Reading a nanobody interface against a Streptomyces carrier domain

The target is a carrier domain-containing protein from Streptomyces, possibly just one domain of it, and the binder is a nanobody of 118 residues. Every structure here, like every increase, decrease or neutral effect, is a computational estimate rather than a measurement.

Target sequence: MSMPVETTAEAVHELIRAELVDLGIPRETIAPDTKFDTMEIDSLDVADLMTTIKRQYGVDIRRAELADVTIGELVDRIVSSTSC

Starting design: EVQLQESGGGLVQAGGSLRLSCAASGSIPSNSRMGWYRQAPGKQREVVAVIFARGNANYVDSVKGRFTISRDNAKNTVYLQMNSLKPEDTAVYYCNVQMGKRGSNQEWGKGTLVTVSS

Computed backbone of the complex, before any changes:
């Protein structure tokens, strides 16, 4: 099965950052050590983000897996889960 | 329409502290995000810190550990405690409120000057 999109930590981080910026989060406050929960994103927008990740990388991230996670940790989980 | 008024700027020596305040006139929605931005001469306005409705805060890396944003919802006021100030923190500081989804409805204050001397 071919990879749908480049699956490096940098590429995944940039996809997530772009989605957060579209939700109104200032780009410069989004760093690998930023906690996902601090941005107070509503549940529909979280679901949309997780759907985008599933579409782009084939990775299913459940809402519970976002508790107390940094952006960097989320990126690492996605990269590890794509088995490249 | 919401109007924002900053105060607390001034001249301070490096290593010093200042506390900025920004009061909002009128009603702001309870889910509003508030923030501080700054603009140094000849540079683009940049984010310093954002505080969300439930009190969570995010910071740009250059101020982490030195600046603290807080809010008092009863007073419709956001604060920026600035410690360990450096000359590169010299800028006009602007208060911002984001009242719409996806950043669609923002208001800005007029700015307060902070000068940090070496």
């Amino acid at each position: 099965m071919s990879m749908p999109v480049e699956t490096t930590a940098e590429a995944v981080h940039e996809l997530i950052r772009a989605e957060l910026v579209d939700l109104g989060i200032p780009r410069e406050t989004i760093a690998p050590d930023t906690k996902f929960d601090t941005m107070e994103i509503d549940s529909l927008d979280v679901a949309d983000l997780m759907t985008t990740i599933k579409r782009q990388y084939g990775v299913d991230i459940r809402r519970a897996e976002l508790a107390d996670v940094t952006i960097g940790e989320l990126v690492d989980r996605i990269v590890s889960s794509t088995s490249c | 329409e919401v109007q924002l008024q900053e105060s607390g700027g001034g001249l301070v020596q490096a290593g010093g502290s200042l506390r900025l305040s920004c009061a909002a006139s009128g009603s702001i929605p309870s889910n509003s995000r508030m923030g501080w931005y700054r603009q140094a001469p000849g540079k683009q306005r940049e984010v310093v810190a954002v505080i969300f409705a439930r009190g969570n805060a995010n910071y740009v890396d250059s101020v982490k550990g030195r600046f603290t944003i807080s809010r008092d919802n009863a007073k419709n006021t956001v604060y920026l405690q600035m410690n360990s100030l450096k000359p590169e923190d010299t800028a006009v500081y602007y208060c911002n409120v984001q009242m719409g989804k996806r950043g669609s409805n923002q208001e800005w204050g007029k700015g307060t000057l902070v000068t940090v001397s070496s």

Residues are numbered sequentially along each chain, with no antibody numbering scheme. Those of the target are labelled as such, and all others belong to the binder.

The starting design lays CDR2 across an acidic face of the target. F52 rests against target I25, T38, M39 and E40. A53, R54 and N56 hydrogen bond to target E40, a loop residue, and N58 to target T38. V47 and V50 cover target P26, while R33 in CDR1 bonds to the backbone of target L23. In CDR3, K101 forms salt bridges with target D42 and D45, and R102 with target D45. Framework K64 pairs with target D33, which also has the like charge of D61 nearby.

We begin with R33I and R54K. R33 bonds to the backbone of target L23, and R54 lies against target E40, bonding to it through its own backbone. Following these mutations, predicted binding is enhanced, and both are carried into the running best. I33 has no steady contact, and K54 repeats what arginine does. Q98 gains a bond to the backbone of target G24, while N56 loses its backbone bond to target E40. The contacts do not say which mutation helps.

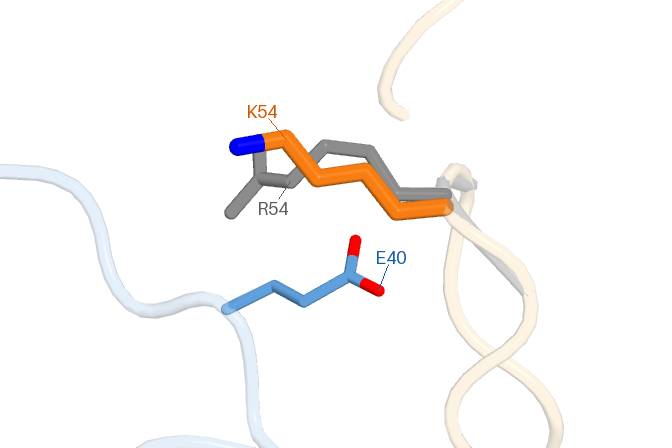
R54K beside target E40, with the old side chain gray, the new one orange and the target's residues blue. Each close-up shows one of several predicted models, with close polar atoms joined by dashes; a bond that most other predictions lack is treated as absent in the text.

The next design combines K54S, N58L and K101R. K54 lies against target E40, N58 touches target T29, and K101 pairs with target D42 and D45. This binder is predicted to outbind the running best and replaces it, so all three mutations stay. S54 hydrogen bonds to target E40, although A53 stops doing so. L58 spans target T29 and T38, and N56 gains a bond to the backbone of target T38. R101 exchanges the salt bridges for bonds to the backbone of target M39 and E40. Threonine methyl groups suit a leucine, and arginine can reach several carbonyls at once, so either could contribute.

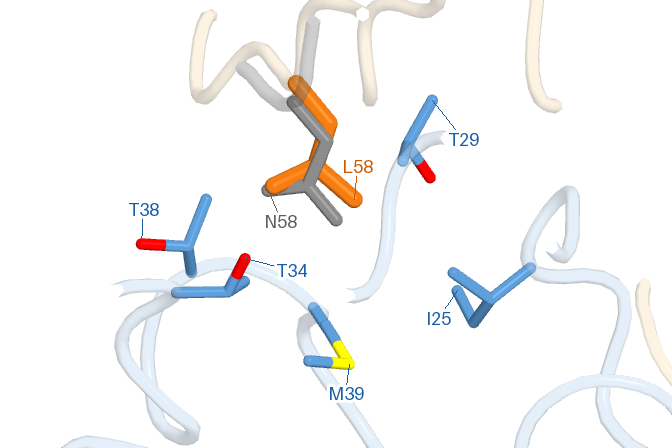
N58L among target I25, T29, T34, T38 and M39.

Now consider N56G, L58P and R101N. N56 bonds to target T38 and E40, L58 covers target T29 and T38, and R101 holds the backbone of target M39 and E40. Once these are introduced, the modelled interaction weakens greatly, and the running best stands. No reliable placement of the binder emerges. Glycine removes a bonding side chain, proline constrains the backbone and asparagine shortens the reach, and any of these could be responsible.

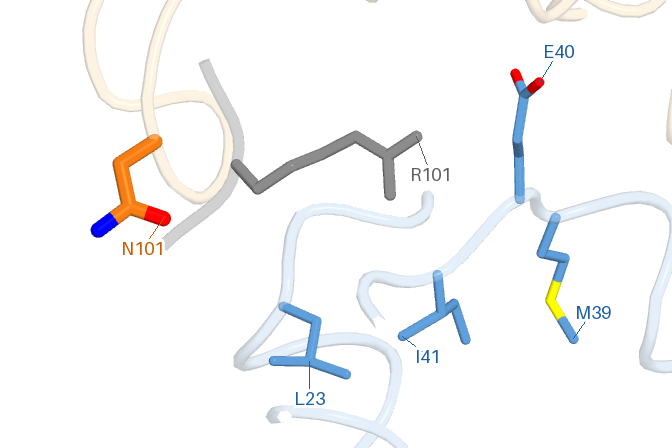
R101N with target L23, M39, E40 and I41.

F52I comes paired with R102N. F52 sits against target I25, M39 and E40, while R102 leans on target L23 and pairs with target D45. Following this pair, predicted binding is sharply reduced, and neither is kept. I52 only grazes target T38 and E40, and N102 turns to target D22. R101 picks up target D45, but the K64 salt bridge and the Q98 bond disappear. A branched side chain probably cannot cover the same surface as a flat ring, though the lost charge may matter too.

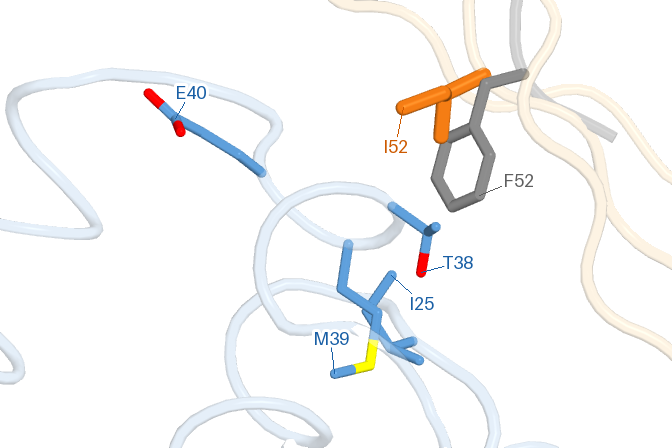
F52I with target I25, T38, M39 and E40.

Take S54F, R101T and G103Q together. S54 bonds to target E40, R101 to the backbone of target M39 and E40, and G103 just brushes target D22. The binder with these mutations roughly matches the running best in predicted binding, and does not displace it. T101 has no steady partner, and Q103 remains marginal. F54 lies against target E40, and the backbones of A53, F54 and N56 all bond to that residue. A gain in CDR2 may be offsetting a loss in CDR3.

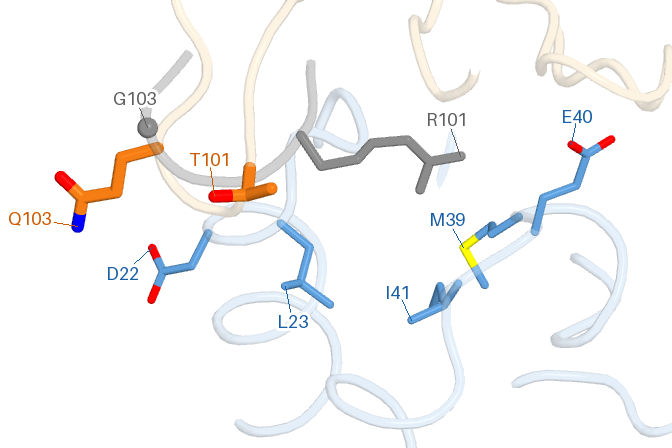
R101T and G103Q with target D22, L23, M39, E40 and I41.

Another design carries F52R and R102K, replacing the ring against target I25, M39 and E40 and the arginine paired with target D45. Once they are introduced, the computed interaction weakens greatly, and both are dropped. R52 bonds to the backbone of target M39 but leaves target I25. K102 still touches target L23, yet the salt bridge to target D45 passes to R101. L58 also loses target T38. Positive charge alone, it seems, is not enough even on an acidic target.

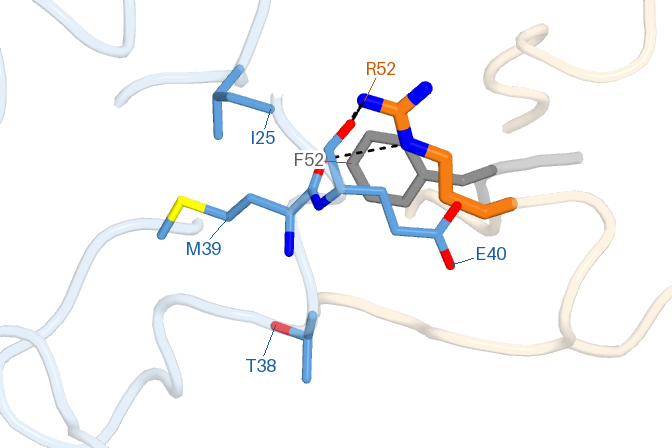
F52R with target I25, T38, M39 and E40.

F52R also appears with S54T and L58F. In the running best, F52 touches target I25, M39 and E40, S54 bonds to target E40, and L58 covers target T29 and T38. Following these mutations, predicted binding falls steeply, and the design is set aside. Its position on the target is too uncertain to read contacts from. Changing both hydrophobic side chains together plausibly spoils the fit of CDR2.

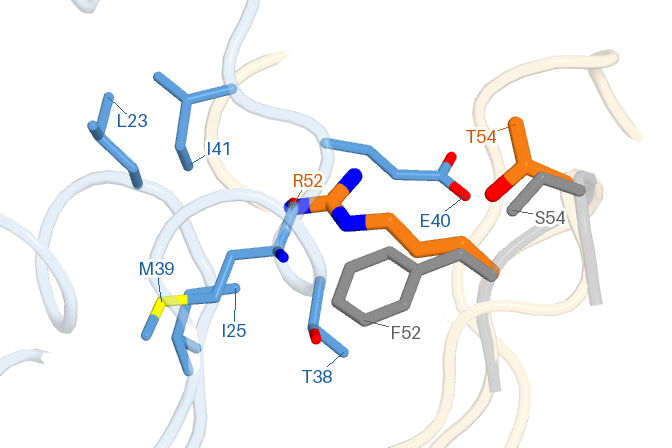
F52R and S54T, laid onto the earlier design's pose, with target L23, I25, T38, M39, E40 and I41.

R101I is a single mutation of the residue that bonds to the backbone of target M39 and E40. The binder with R101I is predicted to underperform the running best, so arginine stays. I101 finds no lasting contact, and no other contact changes. The likely cost is those hydrogen bonds, which an isoleucine side chain cannot donate. That fits the idea that something compensates for threonine in the design with R101T.

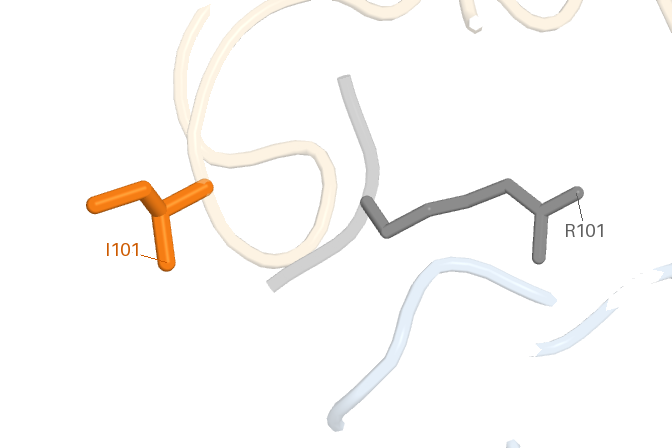
R101I, with the old binder laid onto the new pose and no target residue close enough to be drawn.

Next come I33K and F52L. I33 skims target G24, and F52 meets target I25, M39 and E40. Once these are introduced, the modelled interaction becomes much weaker, and neither is retained. K33 only brushes target L23, G24 and I25. L52 keeps target M39 and E40 but falls short of target I25, while L58 loses target T38 and Q98 loses its bond to target G24. Hydrophobicity without the ring's breadth may be insufficient, though K33 could share the cost.

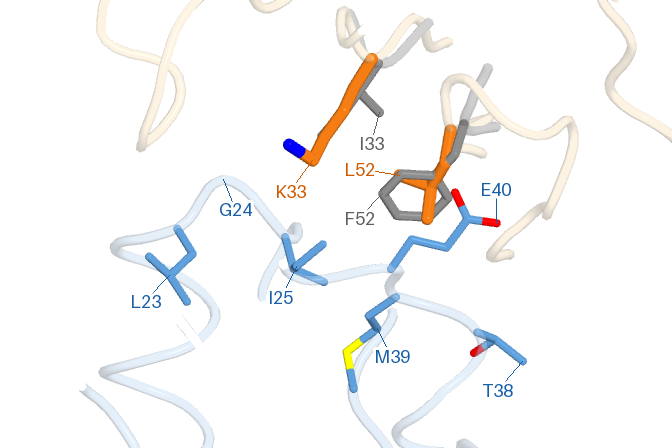
F52L and I33K with target L23, G24, I25, T38, M39 and E40.

L58G removes the side chain lying across target T29 and T38. Following L58G, predicted binding is greatly reduced, and leucine remains. The binder has no dependable docked position. Since nothing else is mutated, position 58 itself matters, presumably because glycine leaves the threonines uncovered and makes the backbone more flexible.

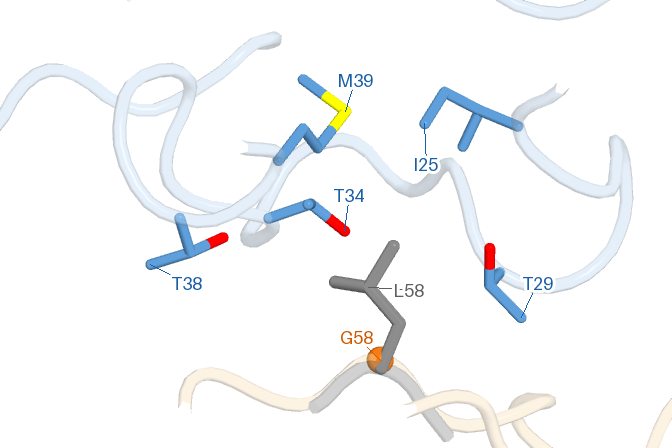
L58G among target I25, T29, T34, T38 and M39.

L58Y with Y59D changes that same leucine and a neighbor that lightly touches target T29. This binder is expected to underperform the running best by a wide margin and is discarded. Its placement is again unresolved. Tyrosine may be too bulky for the space by the threonines, and aspartate brings negative charge toward an acidic target, but the two effects cannot be separated.

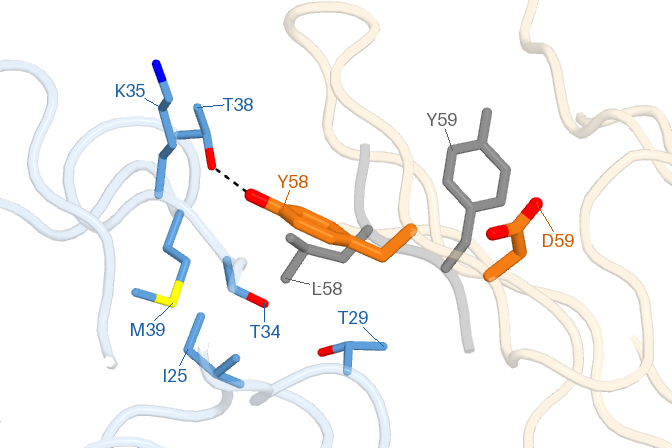
L58Y and Y59D with target I25, T29, T34, K35, T38 and M39.

Consider F52W, N56Y and Q98H. F52 contacts target I25, M39 and E40, N56 bonds to target T38 and E40, and Q98 bonds to the backbone of target G24. Once all three are introduced, the predicted interaction weakens severely, leaving the running best unchanged. No trustworthy complex is obtained. Enlarging two nearby CDR2 side chains may crowd the interface, and histidine may not reproduce the glutamine's bond.

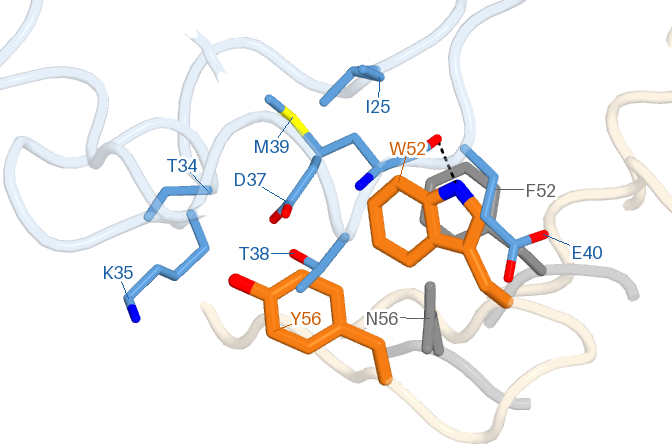
F52W and N56Y with target I25, T34, K35, D37, T38, M39 and E40.

F52N alone puts a small amide in place of the ring against target I25, M39 and E40. Following F52N, computed binding drops sharply, so phenylalanine is retained. The model cannot settle where the binder sits. This loss belongs to position 52 alone, and suggests that target I25 and M39 need a broad nonpolar partner.

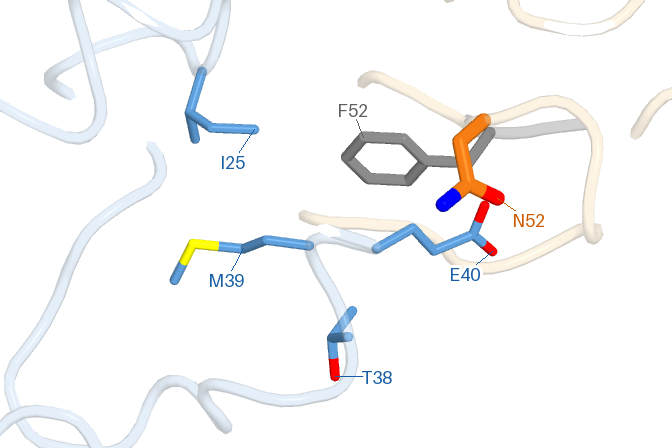
F52N, laid onto the earlier design's pose, with target I25, T38, M39 and E40.

L58Q places a polar side chain where leucine covers target T29 and T38. The binder with L58Q is predicted to fall far below the running best and is not carried forward. Q58 touches and hydrogen bonds to target T29 but leaves target T38, and N56 loses its bond to that residue's backbone. A new hydrogen bond apparently does not repay the lost nonpolar cover. The earliest designs do dock with asparagine here, so a polar residue need not prevent docking.

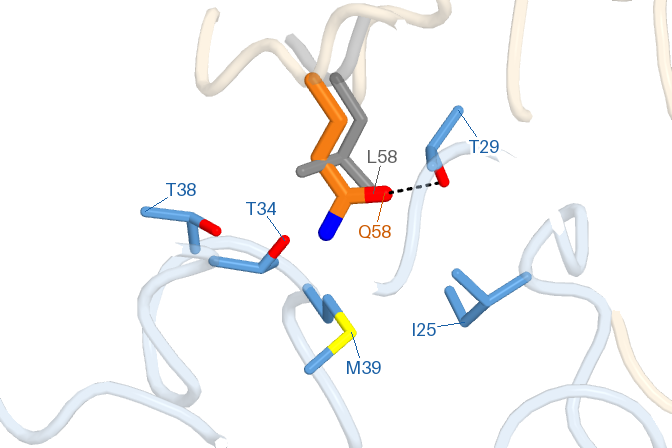
L58Q among target I25, T29, T34, T38 and M39.

Now take R102Y and Q106A. R102 touches target L23 and pairs with target D45, whereas Q106 has no steady contact. Once these are introduced, the modelled interaction weakens, and the running best holds. Y102 merely grazes target D22, and A106 stays clear. R101 moves to target D45 and gives up the backbone of target M39 and E40. Position 102 is the likelier cause, as one arginine seems unable to do both jobs.

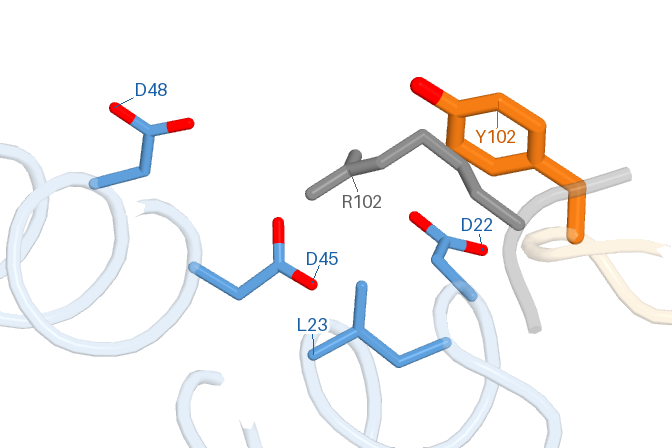
R102Y with target D22, L23, D45 and D48.

F52Y, S54N and N56S alter the ring against target I25, M39 and E40, the serine bonded to target E40, and the asparagine bonded to target T38 and E40. Following these mutations, predicted binding is heavily reduced, and none is kept. No convincing arrangement of the complex is found. The changes look conservative, but an added hydroxyl may be hard to bury, and serine may be too short to replace N56.

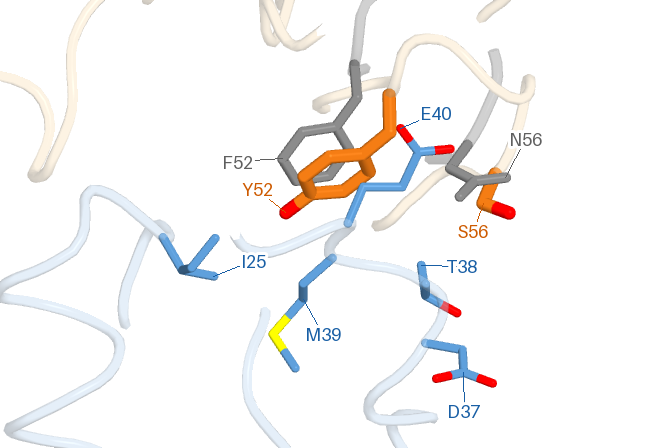
F52Y and N56S with target I25, D37, T38, M39 and E40.

S54K returns lysine to the position where serine bonds to target E40. The binder with S54K is predicted to outbind the running best and takes its place. K54 lies along target E40, and the backbones of A53 and K54 both bond to it. F52 regains target T38 and I33 settles against target G24, although N56 loses its bond to the backbone of target T38. No salt bridge to target E40 appears, and phenylalanine makes similar contacts here, so a larger side chain helping to seat the loop is a plausible explanation. The earlier gain that includes K54S therefore probably comes from its companion mutations.

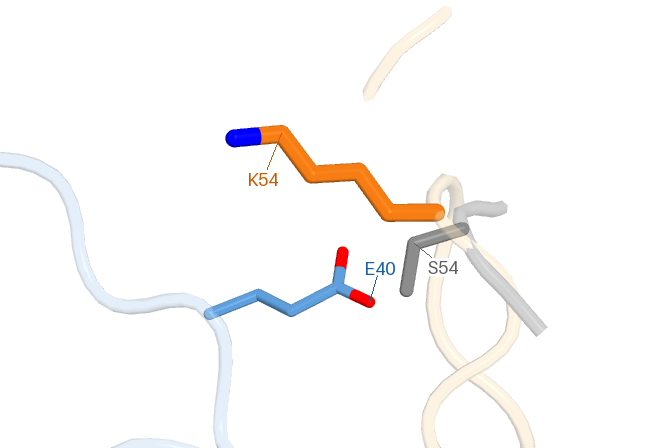
S54K beside target E40.

On this background come I33Y, Y59S and R102H. I33 rests on target G24, Y59 brushes target T29, and R102 touches target L23 and pairs with target D45. Once they are introduced, the predicted interaction weakens, and the running best stays. Y33 shifts to target I25, S59 remains peripheral, and H102 lies against target D22 and L23. R101 again takes over target D45, losing its bond to the backbone of target L23, and K64 loses target D33. Histidine, usually uncharged, is probably a poor substitute for arginine, but the other mutations may contribute.

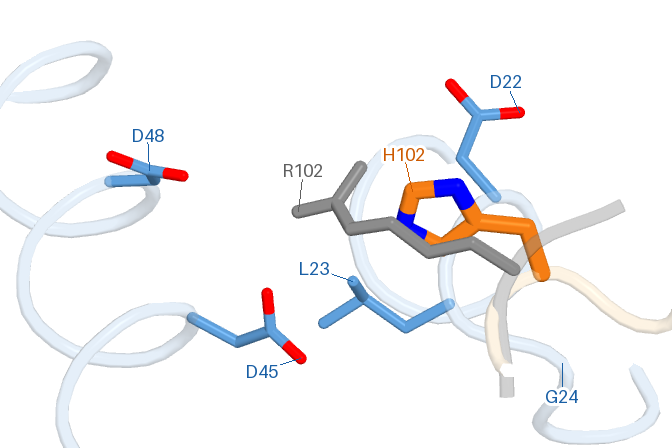
R102H with target D22, L23, G24, D45 and D48.

The overall best is the design produced by S54K. It differs from the start by R33I, R54K, N58L and K101R, and is predicted to bind far better, with a confidently modelled interface.

Final design: EVQLQESGGGLVQAGGSLRLSCAASGSIPSNSIMGWYRQAPGKQREVVAVIFAKGNALYVDSVKGRFTISRDNAKNTVYLQMNSLKPEDTAVYYCNVQMGRRGSNQEWGKGTLVTVSS

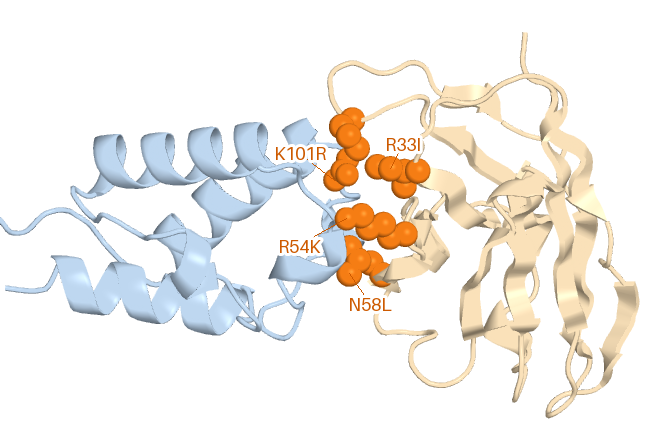
The whole final complex, with the target pale blue, the binder pale orange and the side chains that differ from the start as orange spheres.

For this target, the predictions favor a close-fitting CDR2 with a nonpolar center. Position 52 does best as phenylalanine against target I25, T38, M39 and E40, and position 58 as leucine across target T29 and T38. Beside them, the backbone from A53 to N56 holds target E40, helped by the N56 side chain, and lysine is preferred to serine at position 54. In CDR3, the predictions favor arginine at 101 to bond to the backbone of target L23, M39 and E40, and arginine at 102 to pair with target D45, though 102 is never mutated alone. I33 and Q98 at target G24, V47 and V50 at target P26, and K64 at target D33 complete the surface.

The predictions argue against shrinking positions 52 or 58 or making them polar, and against removing the hydrogen bond donors at 101. With less certainty, because the mutations come in groups, they also disfavor larger rings at 52 and 58, replacing N56, and any change at 102 that draws R101 away to target D45.